How does a binder grip a surface that is both greasy and negatively charged? This largely helical site on a beta-lactamase from Helicobacter pylori posed that problem, mixing hydrophobic side chains, which favor burial, with carboxylates, which are costly to bury without a polar partner.

The target sequence was: MASQTPKELVDLGMLSYGKQDFSKARKYFERACNLNYGGGCGALGDLYDDGKGVEKNLTKAAYLYSKACELKESFGCGALAVLYINGQGVEKNLTKADQYISKACKLGDQEACEVLKEK

The starting binder was a nanobody: EVQLLESGGGEVQPGGSLRLSCAASGFTFHLASLSWYRQAPGKQREWVSVITAYGNIKYAESVKGRFTISRDNAKNTLYLQMSSLRAEDTAVYYCAKFKRPSSNYGEDSVDYWGQGTLVTVKP

A model of the two together, with the target as the first chain:
């Protein structure tokens, strides 16, 4: 009866994911993302990126990663950057990719920081 | 279910070349950072090379200039092109997938290993 926190919803989604119940995982991640929890948006993005529990949709994955990035989740910024590098679900745009790599670095993504040092 | 399936190992003369492949499934390949590791008989497993999701590439000093890591995101496949092979390169070579998010490229951040493929460089 007590409402679940967004983090608890993501934890439940990850448990369902581990059991390969991707439909249930999707529902938990959707609820967390609808509560503006970036971890939920990023995890939901992964499901659309892989086509697990949903039909694969890279355009929707990019949108969800963008929302995760806006909500300060570094892996959302990093994932979106990779999509711009490769032109997946978005038009290839290395300038935007660099912007999202910079955001990911500032949010604690050490891989992104190392990439920036090599530019 | 995550799978990493290495192939391309075999016997080669010193100075020869081999190309290893790692066919991957069960995860978002293009968002993963991936490495090759190797283990010679009786020795600890050692890192060989990494390619990150961003495209950043690093090599162990012992293989720089001789080995080239690459990935084909359309085929979900990681490669290691090995050239100028030496006897000390003899080992079982493993494909490794890092956790996401990864805190580093150390073995502690690997969450899945392949079964390995044997490379033997004849004396």
């Amino acid at each position: 009866m007590a409402s679940q926190t967004p983090k608890e919803l993501v934890d439940l989604g990850m448990l369902s994911y581990g059991k390969q119940d991707f439909s249930k995982a999707r529902k938990y991640f959707e609820r967390a993302c609808n509560l503006n929890y970036g971890g939920g948006c990023g995890a939901l993005g992964d499901l659309y990126d892989d086509g697990k529990g949903v039909e694969k949709n890279l355009t929707k994955a990019a949108y969800l990663y963008s929302k995760a990035c806006e909500l300060k989740e570094s892996f959302g910024c990093g994932a979106l950057a990779v999509l711009y590098i490769n032109g997946q679900g978005v038009e290839k745009n290395l300038t935007k990719a660099d912007q999202y790599i910079s955001k990911a670095c500032k949010l604690g993504d050490q891989e992104a920081c190392e990439v920036l040092k090599e530019k | 279910e995550v799978q990493l399936l290495e192939s391309g190992g075999g016997e080669v003369q010193p100075g020869g070349s081999l190309r290893l492949s790692c066919a991957a499934s069960g995860f978002t390949f293009h968002l993963a950072s991936l490495s090759w590791y190797r283990q010679a008989p009786g020795k600890q497993r050692e890192w060989v090379s990494v390619i990150t999701a961003y495209g950043n590439i690093k090599y162990a000093e012992s293989v720089k200039g001789r080995f080239t890591i690459s990935r084909d995101n359309a085929k979900n496949t990681l490669y290691l092109q090995m050239s100028s092979l030496r006897a000390e390169d003899t080992a079982v070579y493993y494909c490794a997938k890092f956790k996401r998010p990864s805190s580093n490229y150390g073995e502690d951040s690997v969450d899945y290993w392949g079964q390995g493929t044997l490379v033997t460089v004849k004396p």

Each trial made one script-chosen mutation in the parent sequence, meaning the best design up to that point. All structures and outcomes came from computational prediction, and none was measured. Residues are numbered sequentially along each chain, not by an antibody scheme.

## Trial 1: Y54→T

Threonine replaced Y54 in CDR2, the binder's second binding loop. The tyrosine had nestled among target residues G78, V82, I85, I101, E111, A112 and V115 and hydrogen-bonded to D109. The sequence containing Y54→T was predicted to bind far more loosely. No reliable pose emerged, but threonine was probably too short to fill this pocket or reach D109.

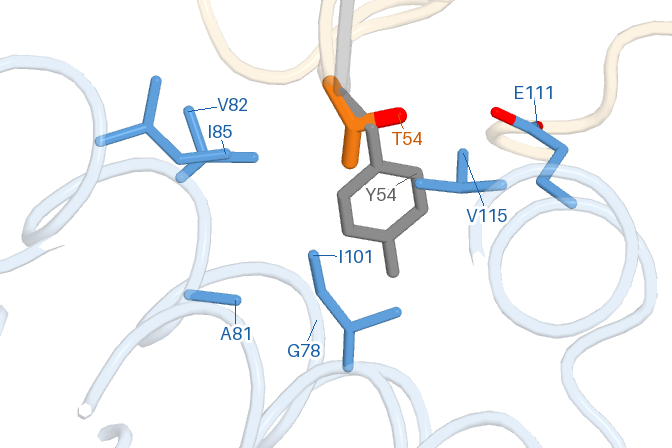
Y54→T overlaid on the parent pose near target V82, I85 and I101, with the old side chain gray, the new one orange and target residues blue. Each close-up shows one of several predicted models, with close polar atoms joined by dashes; the text follows the consensus of the predictions, so the two can differ.

## Trial 2: Y54→I

Isoleucine took the place of the same tyrosine, which had lain against target V82, I101 and V115. Set against the parent sequence, the variant's computed binding was far inferior. Its placement was uncertain. Hydrophobicity alone apparently could not substitute for a long ring with a polar tip.

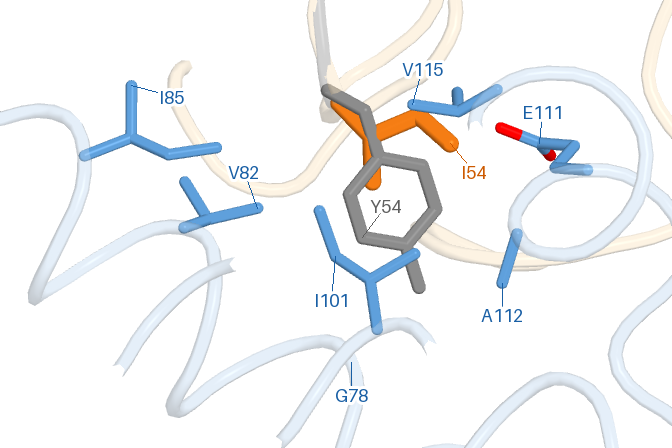
Y54→I overlaid on the parent pose among target V82, I101 and V115.

## Trial 3: T52→K

Binder T52, a CDR2 residue resting against target E111, became lysine. The variant lost to the parent sequence on predicted affinity. A positive charge beside a glutamate looks attractive, but no dependable structure supported that pairing. The long side chain may have lacked room where threonine fitted.

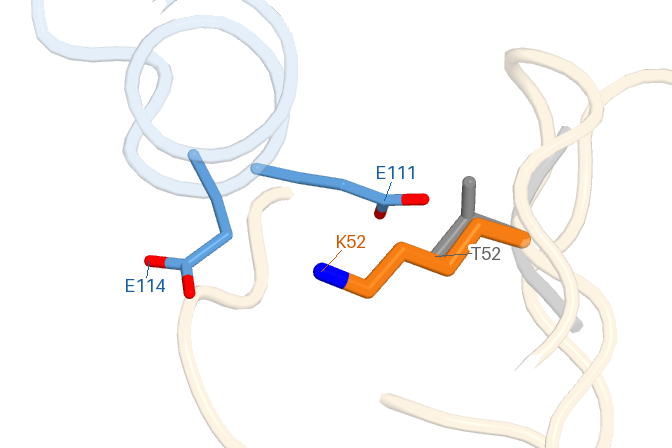
T52→K beside target E111 and E114.

## Trial 4: L31→W

In CDR1, tryptophan replaced L31, which had touched target Y65, A79 and V82. L31→W appeared to impair modelled binding. The new contacts could not be assigned with confidence, though the indole was plausibly too bulky for a patch that accommodated leucine.

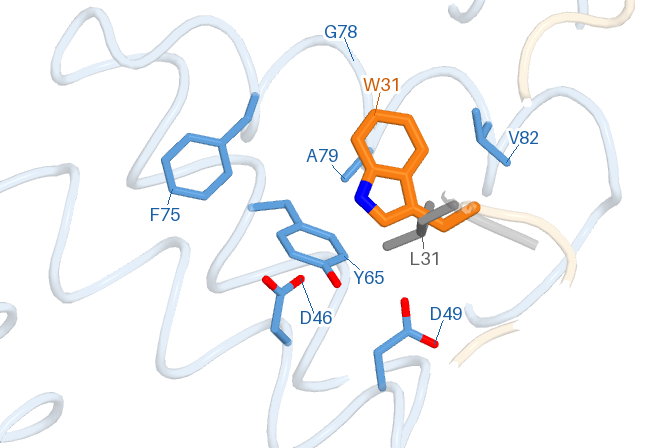
L31→W with target Y65, F75, A79 and V82.

## Trial 5: N56→R

Binder N56, in CDR2, had leaned on target V115 and hydrogen-bonded to E118 before it became arginine. The sequence containing N56→R was predicted to bind more tightly and became the parent sequence.

R56 lay along target E111, E114, V115 and E118, forming salt bridges with E111 and E118. Its reach and positive charge likely suited this acidic stretch of helix. Nearby, binder T52 took over from S33 in hydrogen-bonding to target E111, and binder Y54 settled against D109.

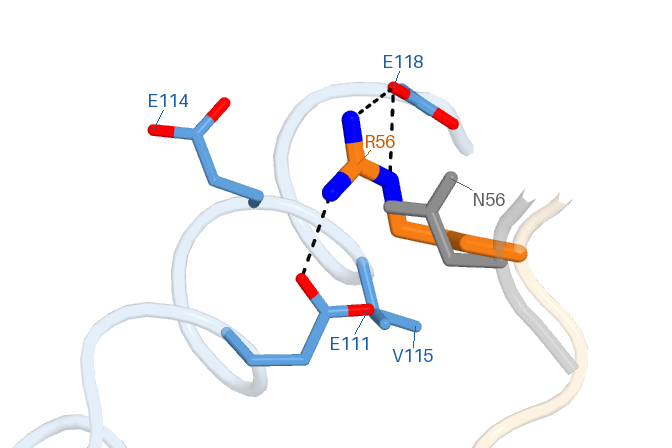
N56→R alongside target E111, E114, V115 and E118.

## Trial 6: Y54→M

Methionine replaced binder Y54, which had filled its pocket and bonded to target D109. Compared with the parent sequence, now carrying R56, predicted binding was inferior. M54 still touched target G78, E111, A112 and V115 but lost V82, I101 and D109, while binder R56 eased off its packing against E118. A flexible chain seemed to replace only part of the tyrosine.

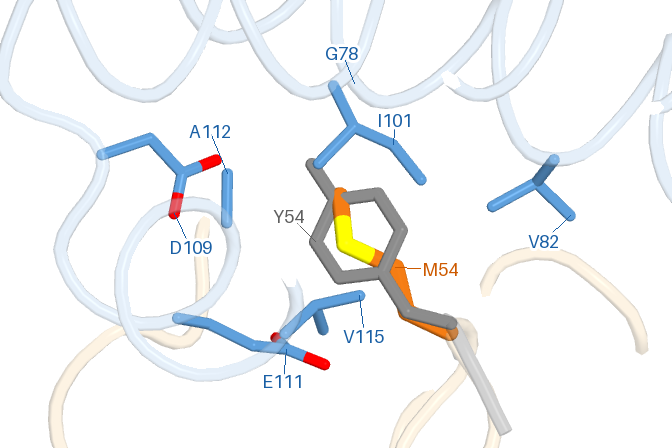
Y54→M among target G78, V82, D109 and V115.

## Trial 7: L31→G

Binder L31, in contact with target Y65, A79 and V82, became glycine. The variant lost on computed affinity. G31 only grazed V82, suggesting that the missing hydrophobic packing mattered. The loop's polar contacts also shifted, with binder T28 replacing H30 as the hydrogen-bond partner of target D49.

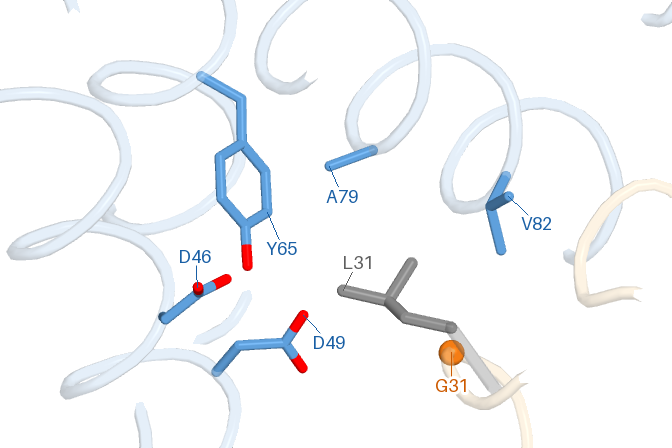
L31→G near target Y65, A79 and V82.

## Trial 8: L31→V

Valine, one carbon smaller, replaced the binder leucine that sat on target Y65, A79 and V82. In the prediction, L31→V appeared to impair binding. There was no trustworthy pose to inspect, but valine branches close to the backbone and may have fallen short of the patch.

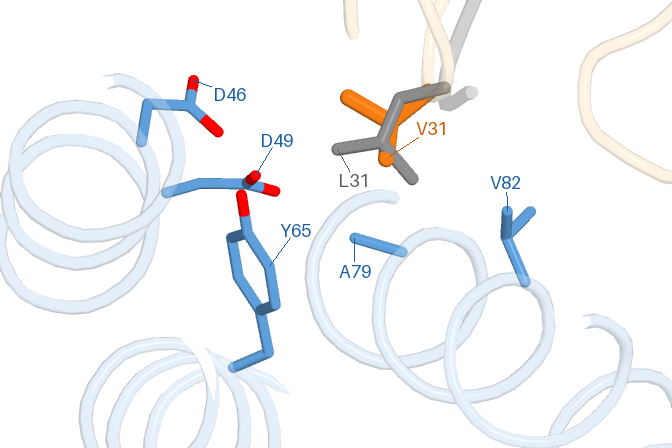
L31→V near target Y65, A79 and V82.

## Trial 9: L31→K

Lysine replaced binder L31 on that same hydrophobic patch, close to the target's acidic D46, D49 and D50. The sequence containing L31→K was expected to bind more loosely. Its binding geometry remained unresolved. Those acids perhaps could not repay the cost of putting a charge where leucine had packed.

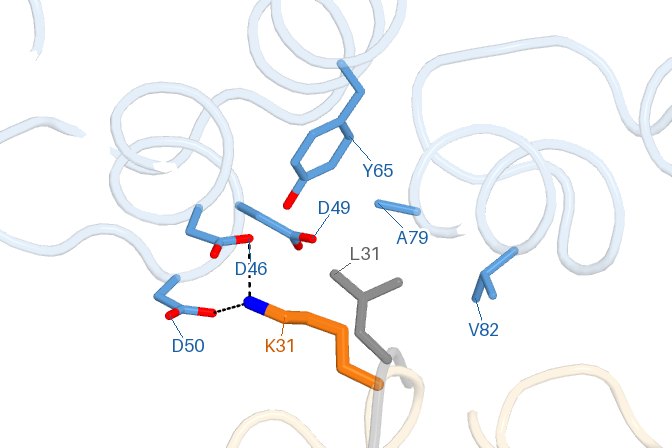
L31→K with target D46, D49, D50, Y65 and V82.

## Trial 10: Y54→P

Binder Y54, whose contacts ran from target G78 and V82 to D109 and V115, became proline. Set against the parent sequence, its modelled binding was far inferior. No convincing complex emerged. Proline removed both ring and hydroxyl, and its constrained backbone may also have distorted CDR2.

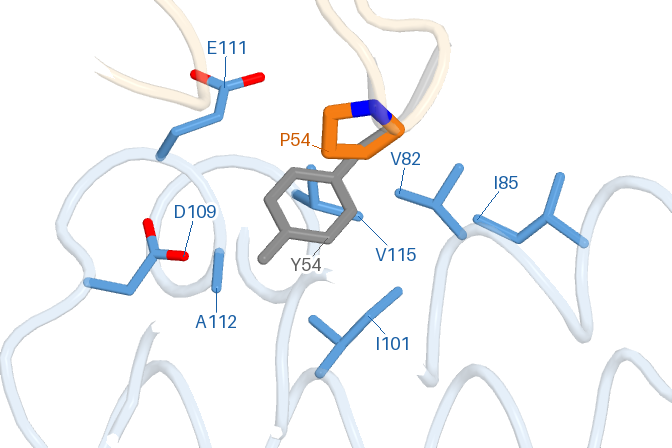
Y54→P overlaid on the parent pose near target V82, I101, D109 and V115.

## Trial 11: P101→G

In CDR3, glycine replaced P101, which had made no consistent contact with the target. The variant won on predicted affinity, and G101 joined R56 in the parent sequence.

G101 itself only brushed target F75. Elsewhere, binder R100 gained a hydrogen bond to the backbone of target G42, while binder L31 and H30 picked up packing against F75 and D49, respectively. Binder H30 stopped packing against Q88, as did Y54 against D109. The benefit was probably indirect, with a freer loop letting other residues settle differently.

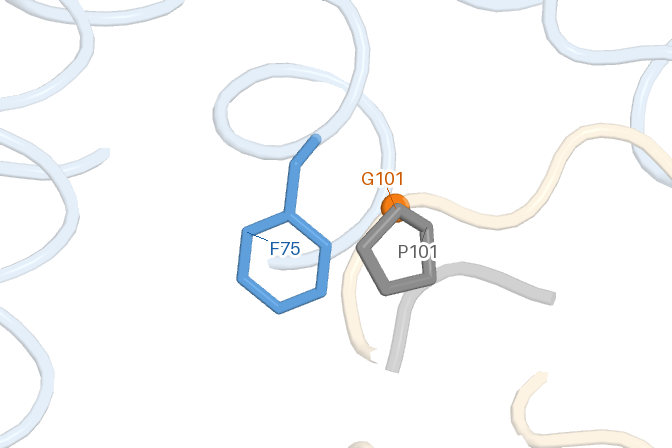
P101→G beside target F75.

## Trial 12: Y54→K

Lysine replaced binder Y54, which had touched the acidic target residues D109 and E111 as well as V82, I101 and V115. Y54→K appeared to impair predicted binding severely. The variant could not be placed reliably. Despite those acids, the pocket's mostly nonpolar lining was probably a poor home for a charge.

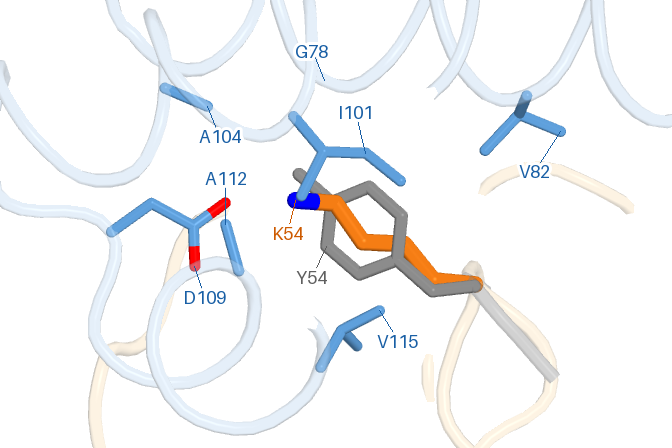
Y54→K overlaid on the parent pose among target V82, I101, D109 and V115.

## Trial 13: Y54→F

Phenylalanine removed only the hydroxyl from binder Y54, the hydrogen-bond partner of target D109. The sequence containing Y54→F was predicted to bind far more loosely.

F54 kept the packing against target G78, V82, I101, E111, A112 and V115 but lost the bond to D109, pointing to the hydroxyl as a major contributor. In CDR3, R100 lost its bond to target G42 and S103 met target Q110. The contacts did not explain why methionine, also lacking a hydroxyl, had cost less in an earlier parent sequence.

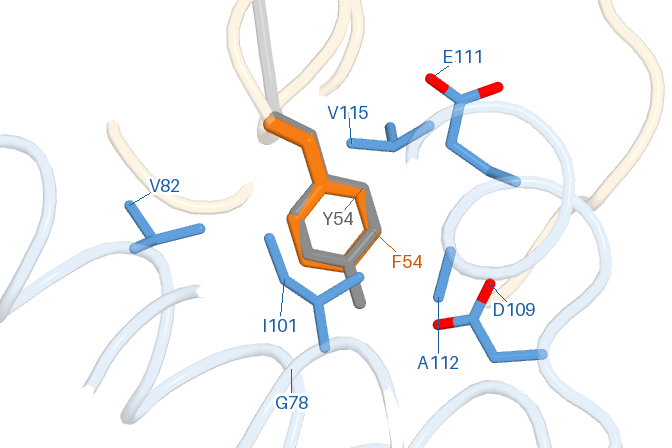
Y54→F among target V82, I101, D109 and V115.

## Trial 14: H30→S

Serine replaced H30 in CDR1, where the histidine had both touched and hydrogen-bonded to target D49. Next to the parent sequence, the variant's computed binding was inferior. S30 made only glancing contact with target D49, V82 and Q88. Serine can form hydrogen bonds, but here it likely lacked the reach.

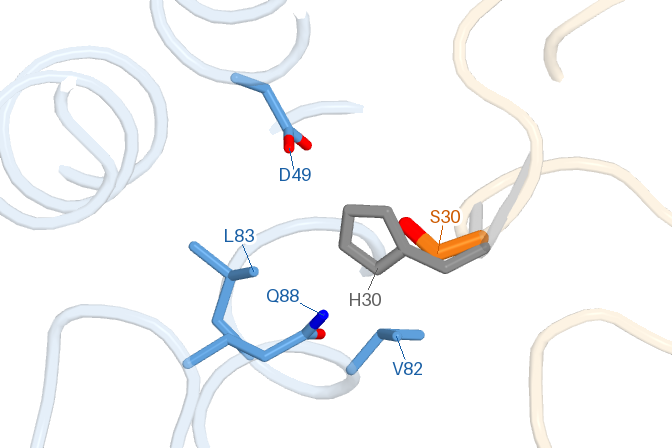
H30→S near target D49, V82 and Q88.

## Trial 15: R56→G

Binder R56, salt-bridged to target E111 and E118 and lying against E114 and V115, became glycine. The variant lost on predicted affinity. G56 made no lasting contact, consistent with a need for arginine's length and charge. Target E111 switched its hydrogen bond from binder T52 back to S33, and binder R100 lost its bond to target G42.

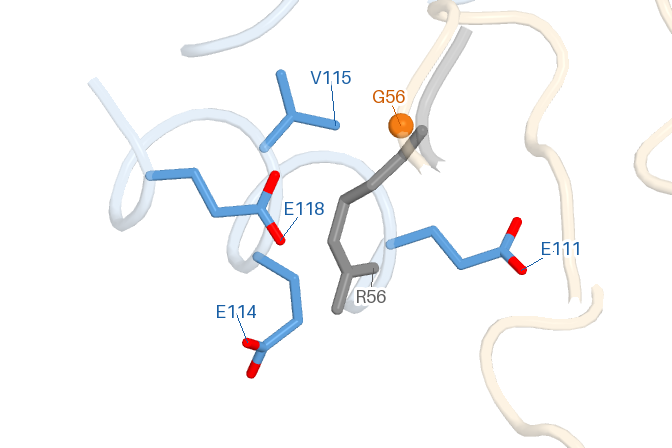
R56→G alongside target E111, E114, V115 and E118.

## Trial 16: R100→F

Phenylalanine replaced R100 in CDR3. The arginine had formed a salt bridge with target D46, bonded to the G42 backbone and rested on F75. R100→F appeared to improve modelled binding and was carried into the parent sequence.

F100 gave up those polar links and packed against target F75 and G78. Binder T28 moved its hydrogen bond from target D50 to D46. Binder H30 shifted its packing from D49 to Q88, Y54 regained packing against D109, and L31 left Y65. An aromatic ring may have suited this nonpolar spot better, with T28 partly compensating D46.

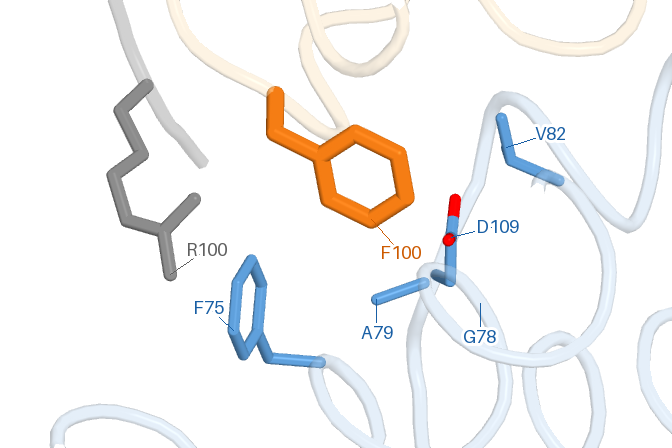
R100→F near target F75, G78 and A79, with the old binder overlaid on the new pose.

## Trial 17: Y54→V

Valine replaced binder Y54, still bonded to target D109 and surrounded by V82, I101 and V115. The sequence containing Y54→V was predicted to bind far more loosely. No credible pose resulted. Like threonine and isoleucine, valine presumably left the pocket underfilled and D109 without its partner.

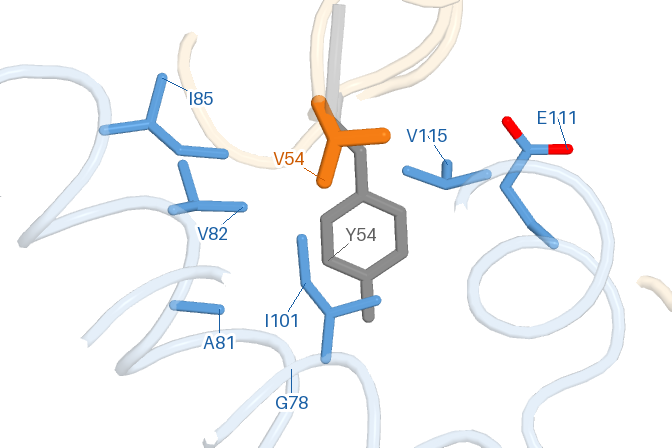
Y54→V overlaid on the parent pose among target V82, I85, I101 and V115.

## What the predictions favored

The best design combined N56→R, P101→G and R100→F. It ranked far above the start in predicted binding, with a confidently modelled interface.

Its sequence was: EVQLLESGGGEVQPGGSLRLSCAASGFTFHLASLSWYRQAPGKQREWVSVITAYGRIKYAESVKGRFTISRDNAKNTLYLQMSSLRAEDTAVYYCAKFKFGSSNYGEDSVDYWGQGTLVTVKP

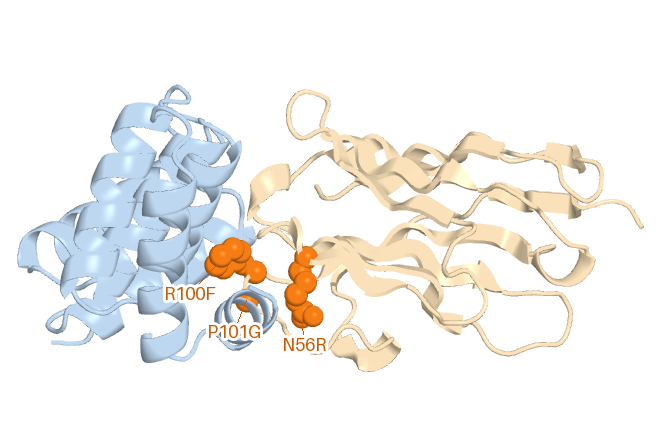
The whole final complex, with the target pale blue, the binder pale orange and the side chains that differ from the start as orange spheres.

Above all, the predictions favored tyrosine at binder position 54, with its ring among target V82, I101 and V115 and its hydrogen bond to D109. Every replacement fared worse, most by a wide margin. Elsewhere in CDR2, they favored a long, positive arginine at 56 for target E111 and E118, and a compact threonine over lysine at 52. Binder K58 also formed a salt bridge with E118, and framework N73 hydrogen-bonded to target N86, though neither position was tested.

In CDR1, leucine at 31 suited the patch around target A79 and V82 better than the larger, smaller or charged alternatives tried, and histidine at 30 reached target D49 better than serine. In CDR3, the preference was for an aromatic ring at 100 against target F75 and G78, with a flexible glycine beside it.

The predictions thus argued against shortening the side chains at 30, 31, 54 and 56, dropping the tyrosine hydroxyl, or adding positive charge merely because an acid was nearby. They favored charge where it could reach the target's glutamates, and well-fitted hydrophobic side chains on its nonpolar surface.